Nanobody designs against an Sm protein from Parabasalia

Target, an Sm protein from Parabasalia, numbered from its first residue: MSEKPMPQDYIRLSMEKRVKVKVQEGQELEGVLHAYDEHYNIILGDVLESIMGLDKNGKFIPVRQNQIDMLFVRGDRIVSIATI

Starting binder, a nanobody, numbered sequentially rather than by an antibody scheme: QVQLQESGGGLVQAGGSLRLSCAASGSISSSNVMGWYRQAPGKEREFVAGIATGIYIKYADSVKGRFTISRDNAKNTVYLQMNSLKPEDTAVYYCAVNTGSMVSFKDINEAEYNYWGQGTQVTVSS

Co-folded model of the target and the binder:
């Protein structure tokens, strides 16, 4: 499926909004988008980090969650970004 | 592997200025998170300032407007310009780098890939 970073126009319009970021290796992040650069490196604030796993029925669910005040994420780890 | 060396600490009177430097040896890039932390006697180490991806900068509230972090990628060096120093700024100042792909700025216990300098003493006399 998609492994490409978002186009810069979309990420620019997501500035200072709460976004859901899917990253490689089964992690999801929810936080406020504070900054990005030309390589799609991003800064998130007020972050809920979710480590995803499968339940008994094969559904993806969070199996561990962490709160993080400010998080840098390198763009090559990002699968998708969506406003909430 | 990264090794960090702080310099520029010393004794200064209140209201004075100091500029700290942190030279890195080894591979770093503009995407690494670099920052300054400090620890006063009897206190926990606390975040002072951090910089990532060129100009993305965060300061602790207690130093905003007085301290400026900057980075020279060609020299693999991060700087902390400290102005209007107060006695409560007295501490050992540490430079840190995180080379991971997901890095917390303020919660160093959560980061997997921190490198730390040995620290430089800053003492502000009243």

Every structure and every effect on binding described here is computed from models, not measured, so read each as a prediction.

1. The first design makes two substitutions in the starting binder, T53→R in CDR2 and G100→V in CDR3. T53 packs against the target's F72, and G100 only just reaches the same residue. Together the changes are predicted to be harmful, and the starting binder remains the running best. The model finds no reliable placement for this variant, so its contacts can't be read. A long, charged arginine probably suits greasy F72 poorly, but the pair doesn't show which substitution does the damage.

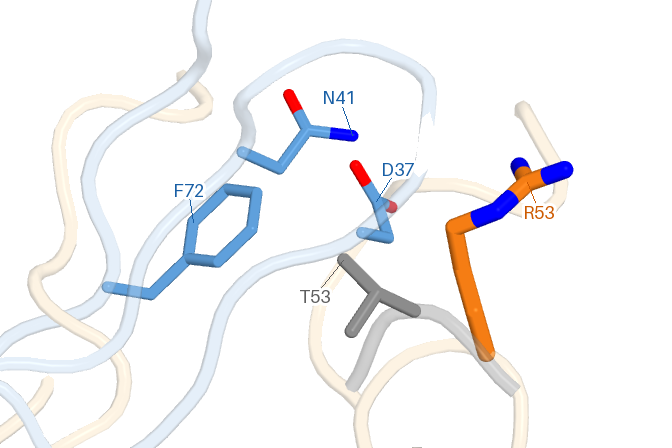
T53→R laid onto the earlier design's pose, near target residues D37, N41 and F72 (old side chain gray, new one orange, target residues blue). The close-ups each come from a single predicted structure, whose polar contacts are dashed; the text goes by what most predictions agree on, which may be fewer bonds.

2. Two CDR3 positions change next: T99→L and S104→R. In the starting binder, T99 lies near the target's R74, and S104 lies near I68, M70 and L71, all with slight contact. This pair is predicted to be helpful and is carried forward. R104 now forms a salt bridge with the target's E49 and packs on I68, while the backbone of L99 hydrogen-bonds to R74. Elsewhere, S31 gains a hydrogen bond to N41 and contact with R74, and A52 reaches F72. T53 loses F72, and Y56 trades A35 and I43 for F72. The attraction between R104 and E49 is a likely contributor, though the two substitutions aren't separated here.

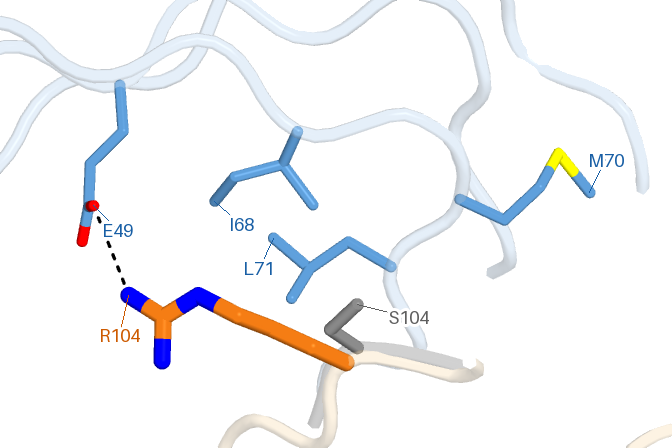
S104→R, near target residues E49, I68, M70 and L71.

3. R104→S is a single substitution in the running best, where R104 holds its salt bridge to the target's E49 and packs on I68. It is predicted to be strongly harmful, so R104 stays. No dependable pose emerges for the serine variant. Serine is short and uncharged, so it can't replace the salt bridge, which probably explains at least part of the loss.

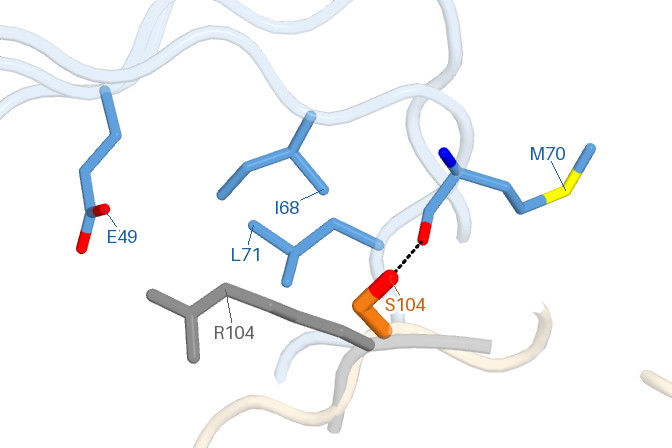
R104→S, near target residues E49, I68, M70 and L71.

4. This design combines I55→L in CDR2 with R104→H in CDR3. I55 sits among the target's A35, Y36, D37, N41, I42, I43 and F72; R104 contacts E49 and I68 as before. The prediction is again strongly harmful, and the running best is unchanged. The model gives no trustworthy pose to compare. Histidine is shorter than arginine and less reliably charged, which may weaken the pairing with E49. Whether leucine at 55 also hurts can't be told from this pair.

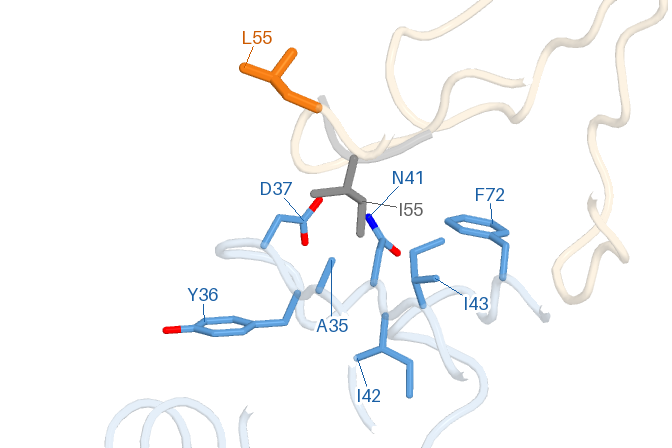
I55→L, near target residues that include Y36, D37, I43 and F72.

5. Y56→S removes a CDR2 tyrosine that packs on the target's F72 in the running best. Strongly harmful is the prediction, and Y56 is kept. The contacts of S56 can't be read with any confidence. Since this is the only change, the loss belongs to it: serine lacks the aromatic ring that tyrosine offers to a hydrophobic neighbor.

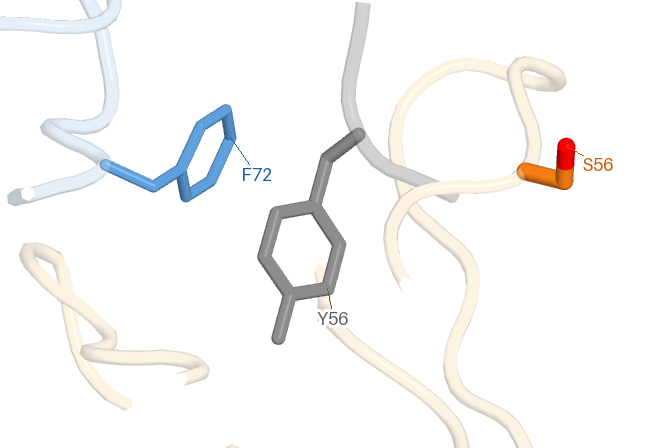
Y56→S laid onto the earlier design's pose, near target residue F72.

6. F105→L swaps one hydrophobic CDR3 residue for another. F105 packs on the target's I43, M70 and F72, and its backbone pairs with that of M70. The substitution is predicted to be helpful, and L105 joins the running best. L105 keeps all of those contacts and adds L71. T53 regains F72 and Y56 moves from F72 to I43, but L99 loses its backbone hydrogen bond to R74 and S101 loses one to R77. Leucine is still greasy enough for this patch; why it should beat phenylalanine is less clear.

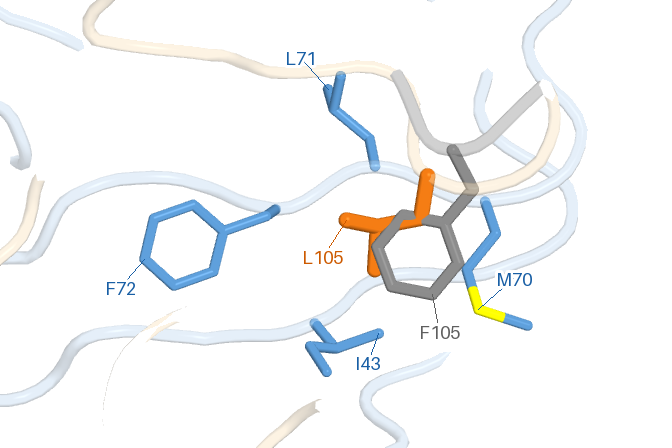
F105→L, near target residues I43, M70, L71 and F72.

7. Two CDR1 serines change together: S29→G and S31→N. S29 is only marginally in contact with the target's R74, while S31 hydrogen-bonds to N41 and packs on R74. The pair is predicted to be harmless, with no real change, and it is not carried forward. N31 keeps the hydrogen bond and packs on both N41 and R74; G29 has no lasting contact. L99 regains its backbone hydrogen bond to R74, while S101 loses one to E25. Asparagine, like serine, is small and polar, which probably lets it fill the same role.

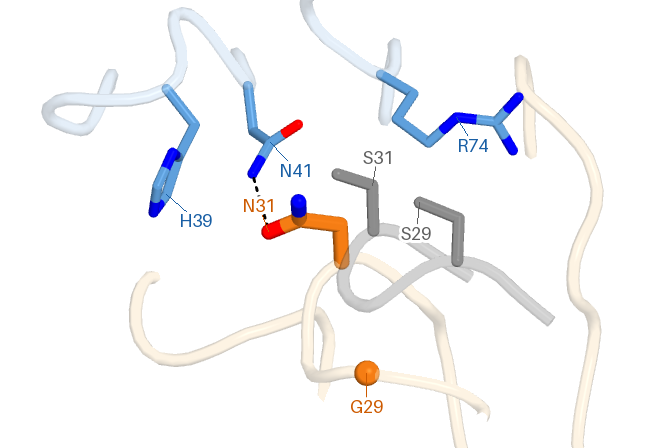
S29→G and S31→N, near target residues H39, N41 and R74.

8. Here arginine enters at two places, Y56→R and L105→R. Y56 packs on the target's I43. L105 packs on I43, M70, L71 and F72 and pairs with M70 through its backbone. The design is predicted to be strongly harmful, so both original residues stay. No reliable pose is available. Placing charge against so hydrophobic a surface is the likely problem, but the two substitutions can't be judged separately.

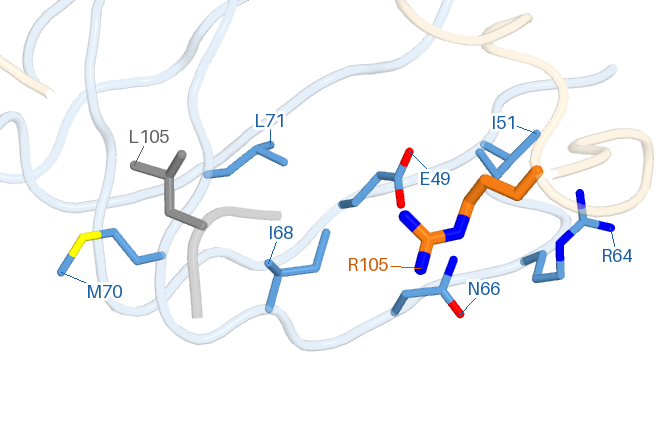
L105→R laid onto the earlier design's pose, near target residues that include E49, I68, M70 and L71.

9. Y56→D tests the same tyrosine alone, still packed on the target's I43. Its predicted effect is strongly harmful, and the running best stands. The model can't place the variant securely. Aspartate is small and negatively charged, so it probably makes a poor partner for isoleucine.

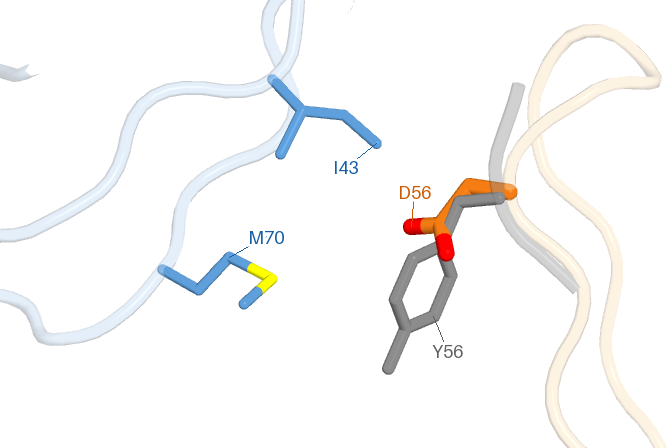
Y56→D laid onto the earlier design's pose, near target residues I43 and M70.

10. G54→S adds a small polar side chain in CDR2, where glycine has no steady contact with the target. This is predicted to be helpful, and S54 is carried forward. The new serine comes only marginally close to D37. So slight a contact doesn't explain the gain, and the cause remains open.

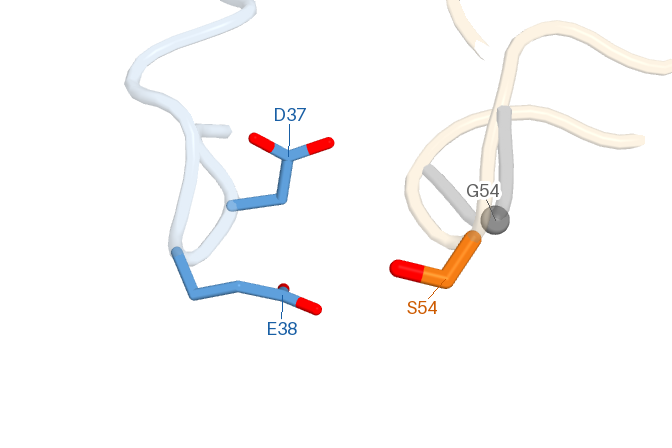
G54→S, near target residues D37 and E38.

11. S31→F and V33→W both enlarge CDR1 side chains. S31 hydrogen-bonds to the target's N41 and packs on R74, while V33 packs on F72. Together they are predicted to be harmful, and neither is kept. F31 touches only N41, and W33 has no lasting contact. R104 recovers a salt bridge with E49, which had been absent from the running best, but T53 loses its hydrogen bond to D37 and its packing on N41 and F72. The added bulk may disturb this region, though the pair hides each residue's share.

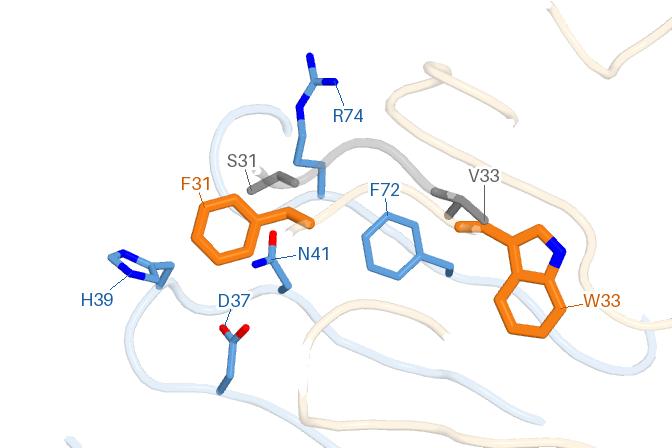
S31→F and V33→W, near target residues that include D37, N41, F72 and R74.

12. I55→Q comes with Y56→W. I55 packs on the target's A35, Y36, D37, N41, I42, I43 and F72, and Y56 on I43. The prediction is harmful, and the running best is unchanged. Q55 keeps A35 and hydrogen-bonds through its side chain to the backbone of Y36, while W56 still packs on I43. T53 gains I43 but loses its hydrogen bond to D37. Polar glutamine probably replaces isoleucine's broad hydrophobic contact poorly, though tryptophan's effect isn't isolated.

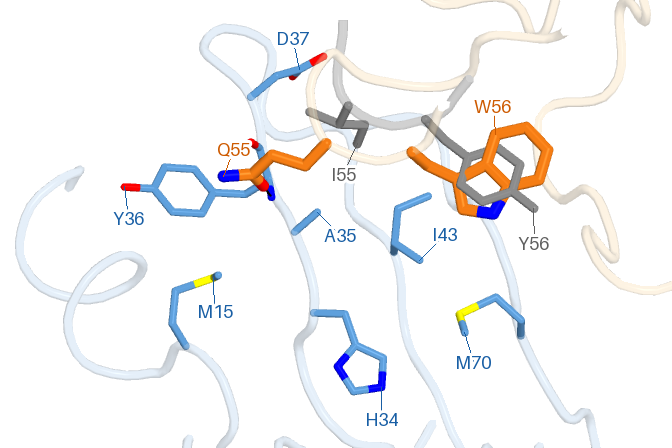
I55→Q and Y56→W, near target residues that include A35, Y36, I43 and M70.

13. I55→A and Y56→F start from those same contacts. This design, too, is predicted to be harmful and is set aside. A55 makes only slight contact with the target's A35, whereas F56 packs on I43 and M70. T53 gains I43 but loses its hydrogen bond to D37; L105 loses I43, and K106 loses D69. Alanine is probably too small to cover what isoleucine covers, but the phenylalanine may also contribute.

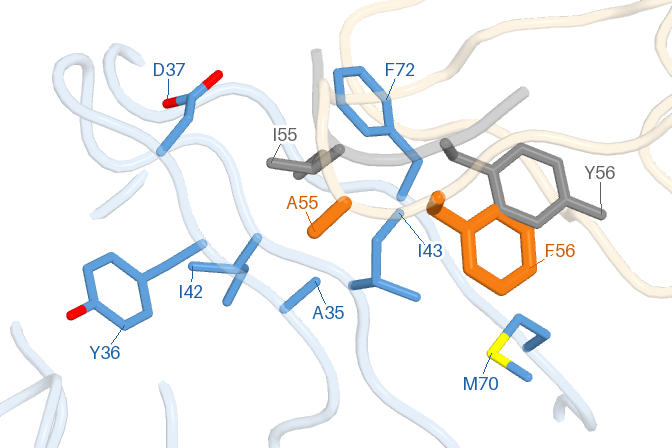
I55→A and Y56→F, near target residues that include A35, Y36, I43 and M70.

14. S54→N and Y56→H are neighbors but one in CDR2. S54 lies just within reach of the target's D37, and Y56 packs on I43. The combination is predicted to be strongly harmful, leaving the running best as it was. N54 has no steady contact, yet H56 packs on both I43 and M70. T53 loses its hydrogen bond to D37, and I55 loses F72. Histidine is more polar than an ordinary aromatic ring, which may matter, but these contacts don't fully explain so large a loss.

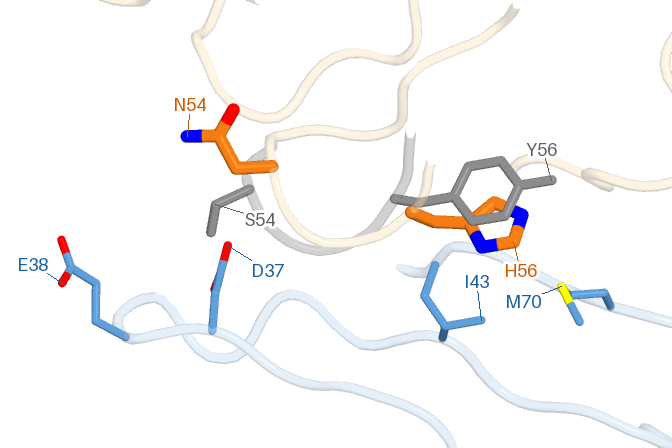
S54→N and Y56→H, near target residues D37, E38, I43 and M70.

15. G100→S and S101→A alter adjacent CDR3 residues. G100 lies at the edge of contact with the target's R74. S101 hydrogen-bonds to E25, pairs with R74 through its backbone and packs on R77. Both substitutions are carried forward, since together they are predicted to be helpful. S100 remains marginal; A101 packs on E25 and R77 and keeps the backbone pairing. S29 gains a hydrogen bond to D76 and M102 gains Q27, while I55 loses A35 and K106 loses D69. The serine's hydrogen bond to E25 seems dispensable, but what drives the gain is unclear.

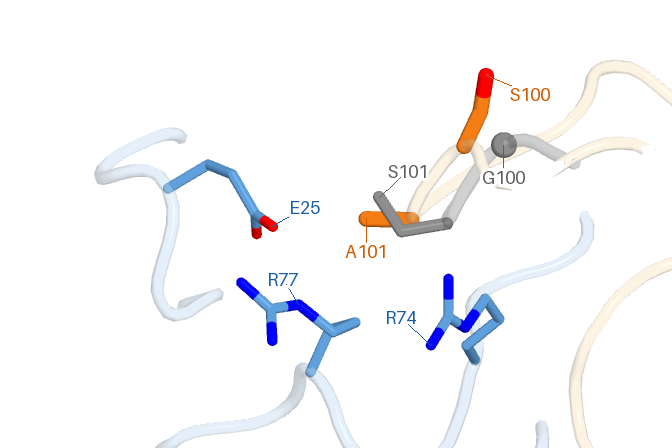
G100→S and S101→A, near target residues E25, R74 and R77.

16. S31→M replaces a serine that now hydrogen-bonds to the target's R74 and D76 and packs on R74. It is predicted to be strongly harmful, so S31 remains. M31 has no lasting contact. N32 gains F72, I55 gains A35 and Y56 gains M70, but the hydrogen bonds from S29 to D76 and T53 to D37 disappear, as does A52's packing on F72. Methionine's nonpolar side chain can't supply serine's hydrogen bonds, a likely reason for the loss.

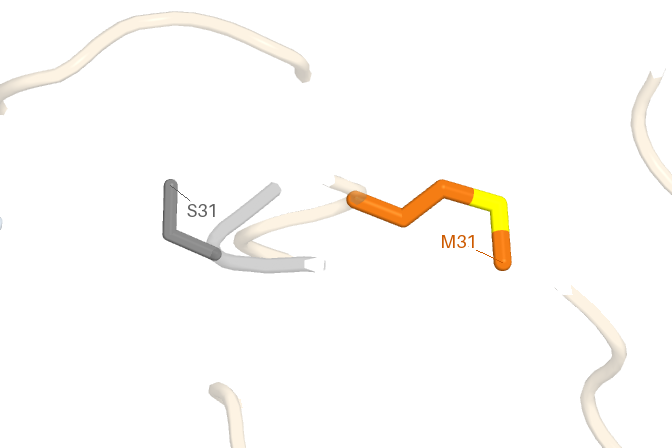
S31→M, with the old binder laid onto the new pose; no target residue is close enough to be drawn.

17. S31→E puts a longer, negatively charged side chain at the same position, with the same starting contacts to R74 and D76. The predicted effect is strongly harmful, and the serine is retained. E31 turns to the target's H39, hydrogen-bonding to it and packing on it. A101 gains R74, but S29 loses its hydrogen bond to D76. Negative charge near D76 is probably unwelcome.

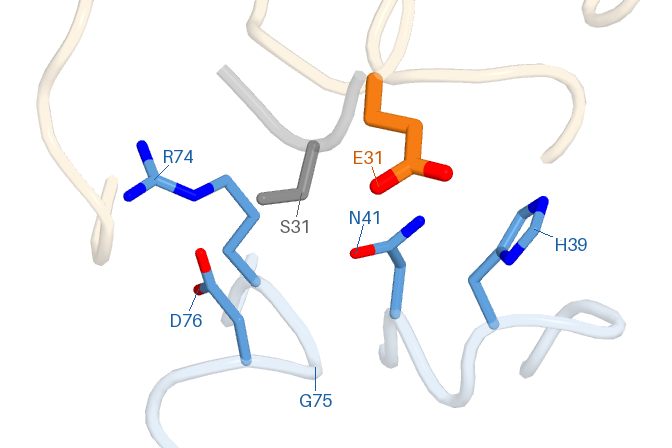
S31→E, near target residues that include H39, N41, R74 and D76.

18. N32→D in CDR1 is paired with M102→L in CDR3. N32 only grazes the target's R74, while M102 packs on Q27, L29, L71 and V73. The pair is predicted to be strongly harmful and is not kept. Yet D32 forms a salt bridge with R74, L102 keeps all four of M102's neighbors, V103 gains F72 and K106 gains D69. S29 loses its hydrogen bond to D76, and S31 its packing on R74. The contacts don't account for the size of the loss, nor show which substitution causes it.

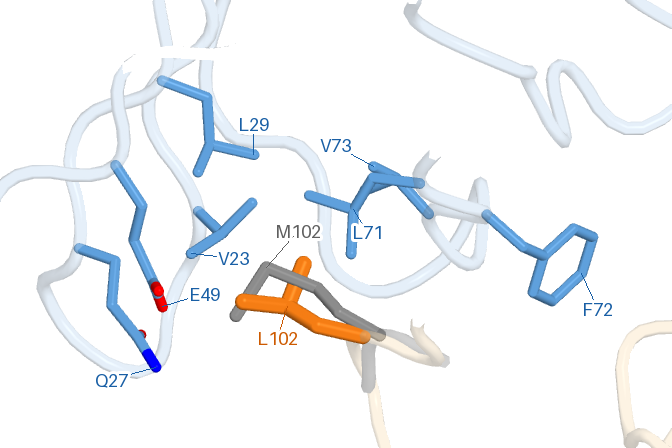
M102→L, near target residues that include Q27, L29, L71 and V73.

The overall best is the design from paragraph 15, predicted to be far better than the starting binder. It carries G54→S, T99→L, G100→S, S101→A, S104→R and F105→L: QVQLQESGGGLVQAGGSLRLSCAASGSISSSNVMGWYRQAPGKEREFVAGIATSIYIKYADSVKGRFTISRDNAKNTVYLQMNSLKPEDTAVYYCAVNLSAMVRLKDINEAEYNYWGQGTQVTVSS

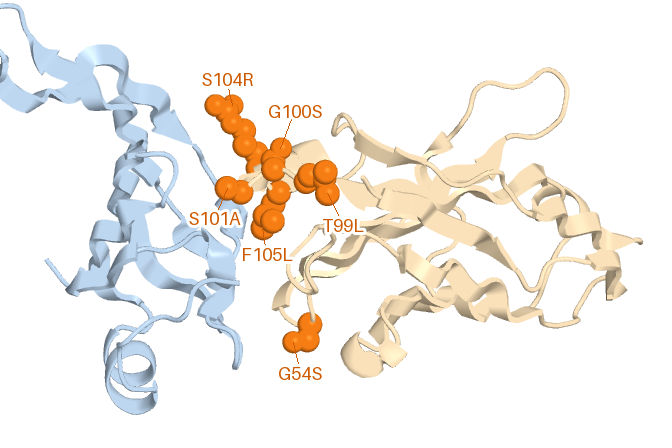
The whole final complex, with the target pale blue, the binder pale orange and the side chains that differ from the start shown as orange spheres.

What this target wants from a binder, as far as the predictions go, is a hydrophobic center with selected polar contacts around it. Position 105 favors leucine over phenylalanine against I43, M70 and F72; arginine there fared badly, though alongside a second change. Position 56 favors tyrosine: serine and aspartate each fail alone, while tryptophan, phenylalanine and histidine were tried only with other changes. Isoleucine at 55 has the broadest contact, and every design that replaced it did worse, always with a partner substitution.

At 31, the predictions favor a small polar residue. Serine is best supported, asparagine looks tolerable, and methionine and glutamate are each strongly harmful. At 104, arginine is clearly preferred to serine. It packs on I68 in the final model, but its salt bridge to E49 comes and goes between models, so that bond may not be the whole story. Serine at 54 and alanine at 101 are favored without a clear explanation, the latter only together with S100.

Avoid putting charge against the hydrophobic patch, trimming the side chains at 55 and 56, or enlarging position 31. Don't count contacts alone, either: D32 gains a salt bridge in a design that is still predicted to be much worse.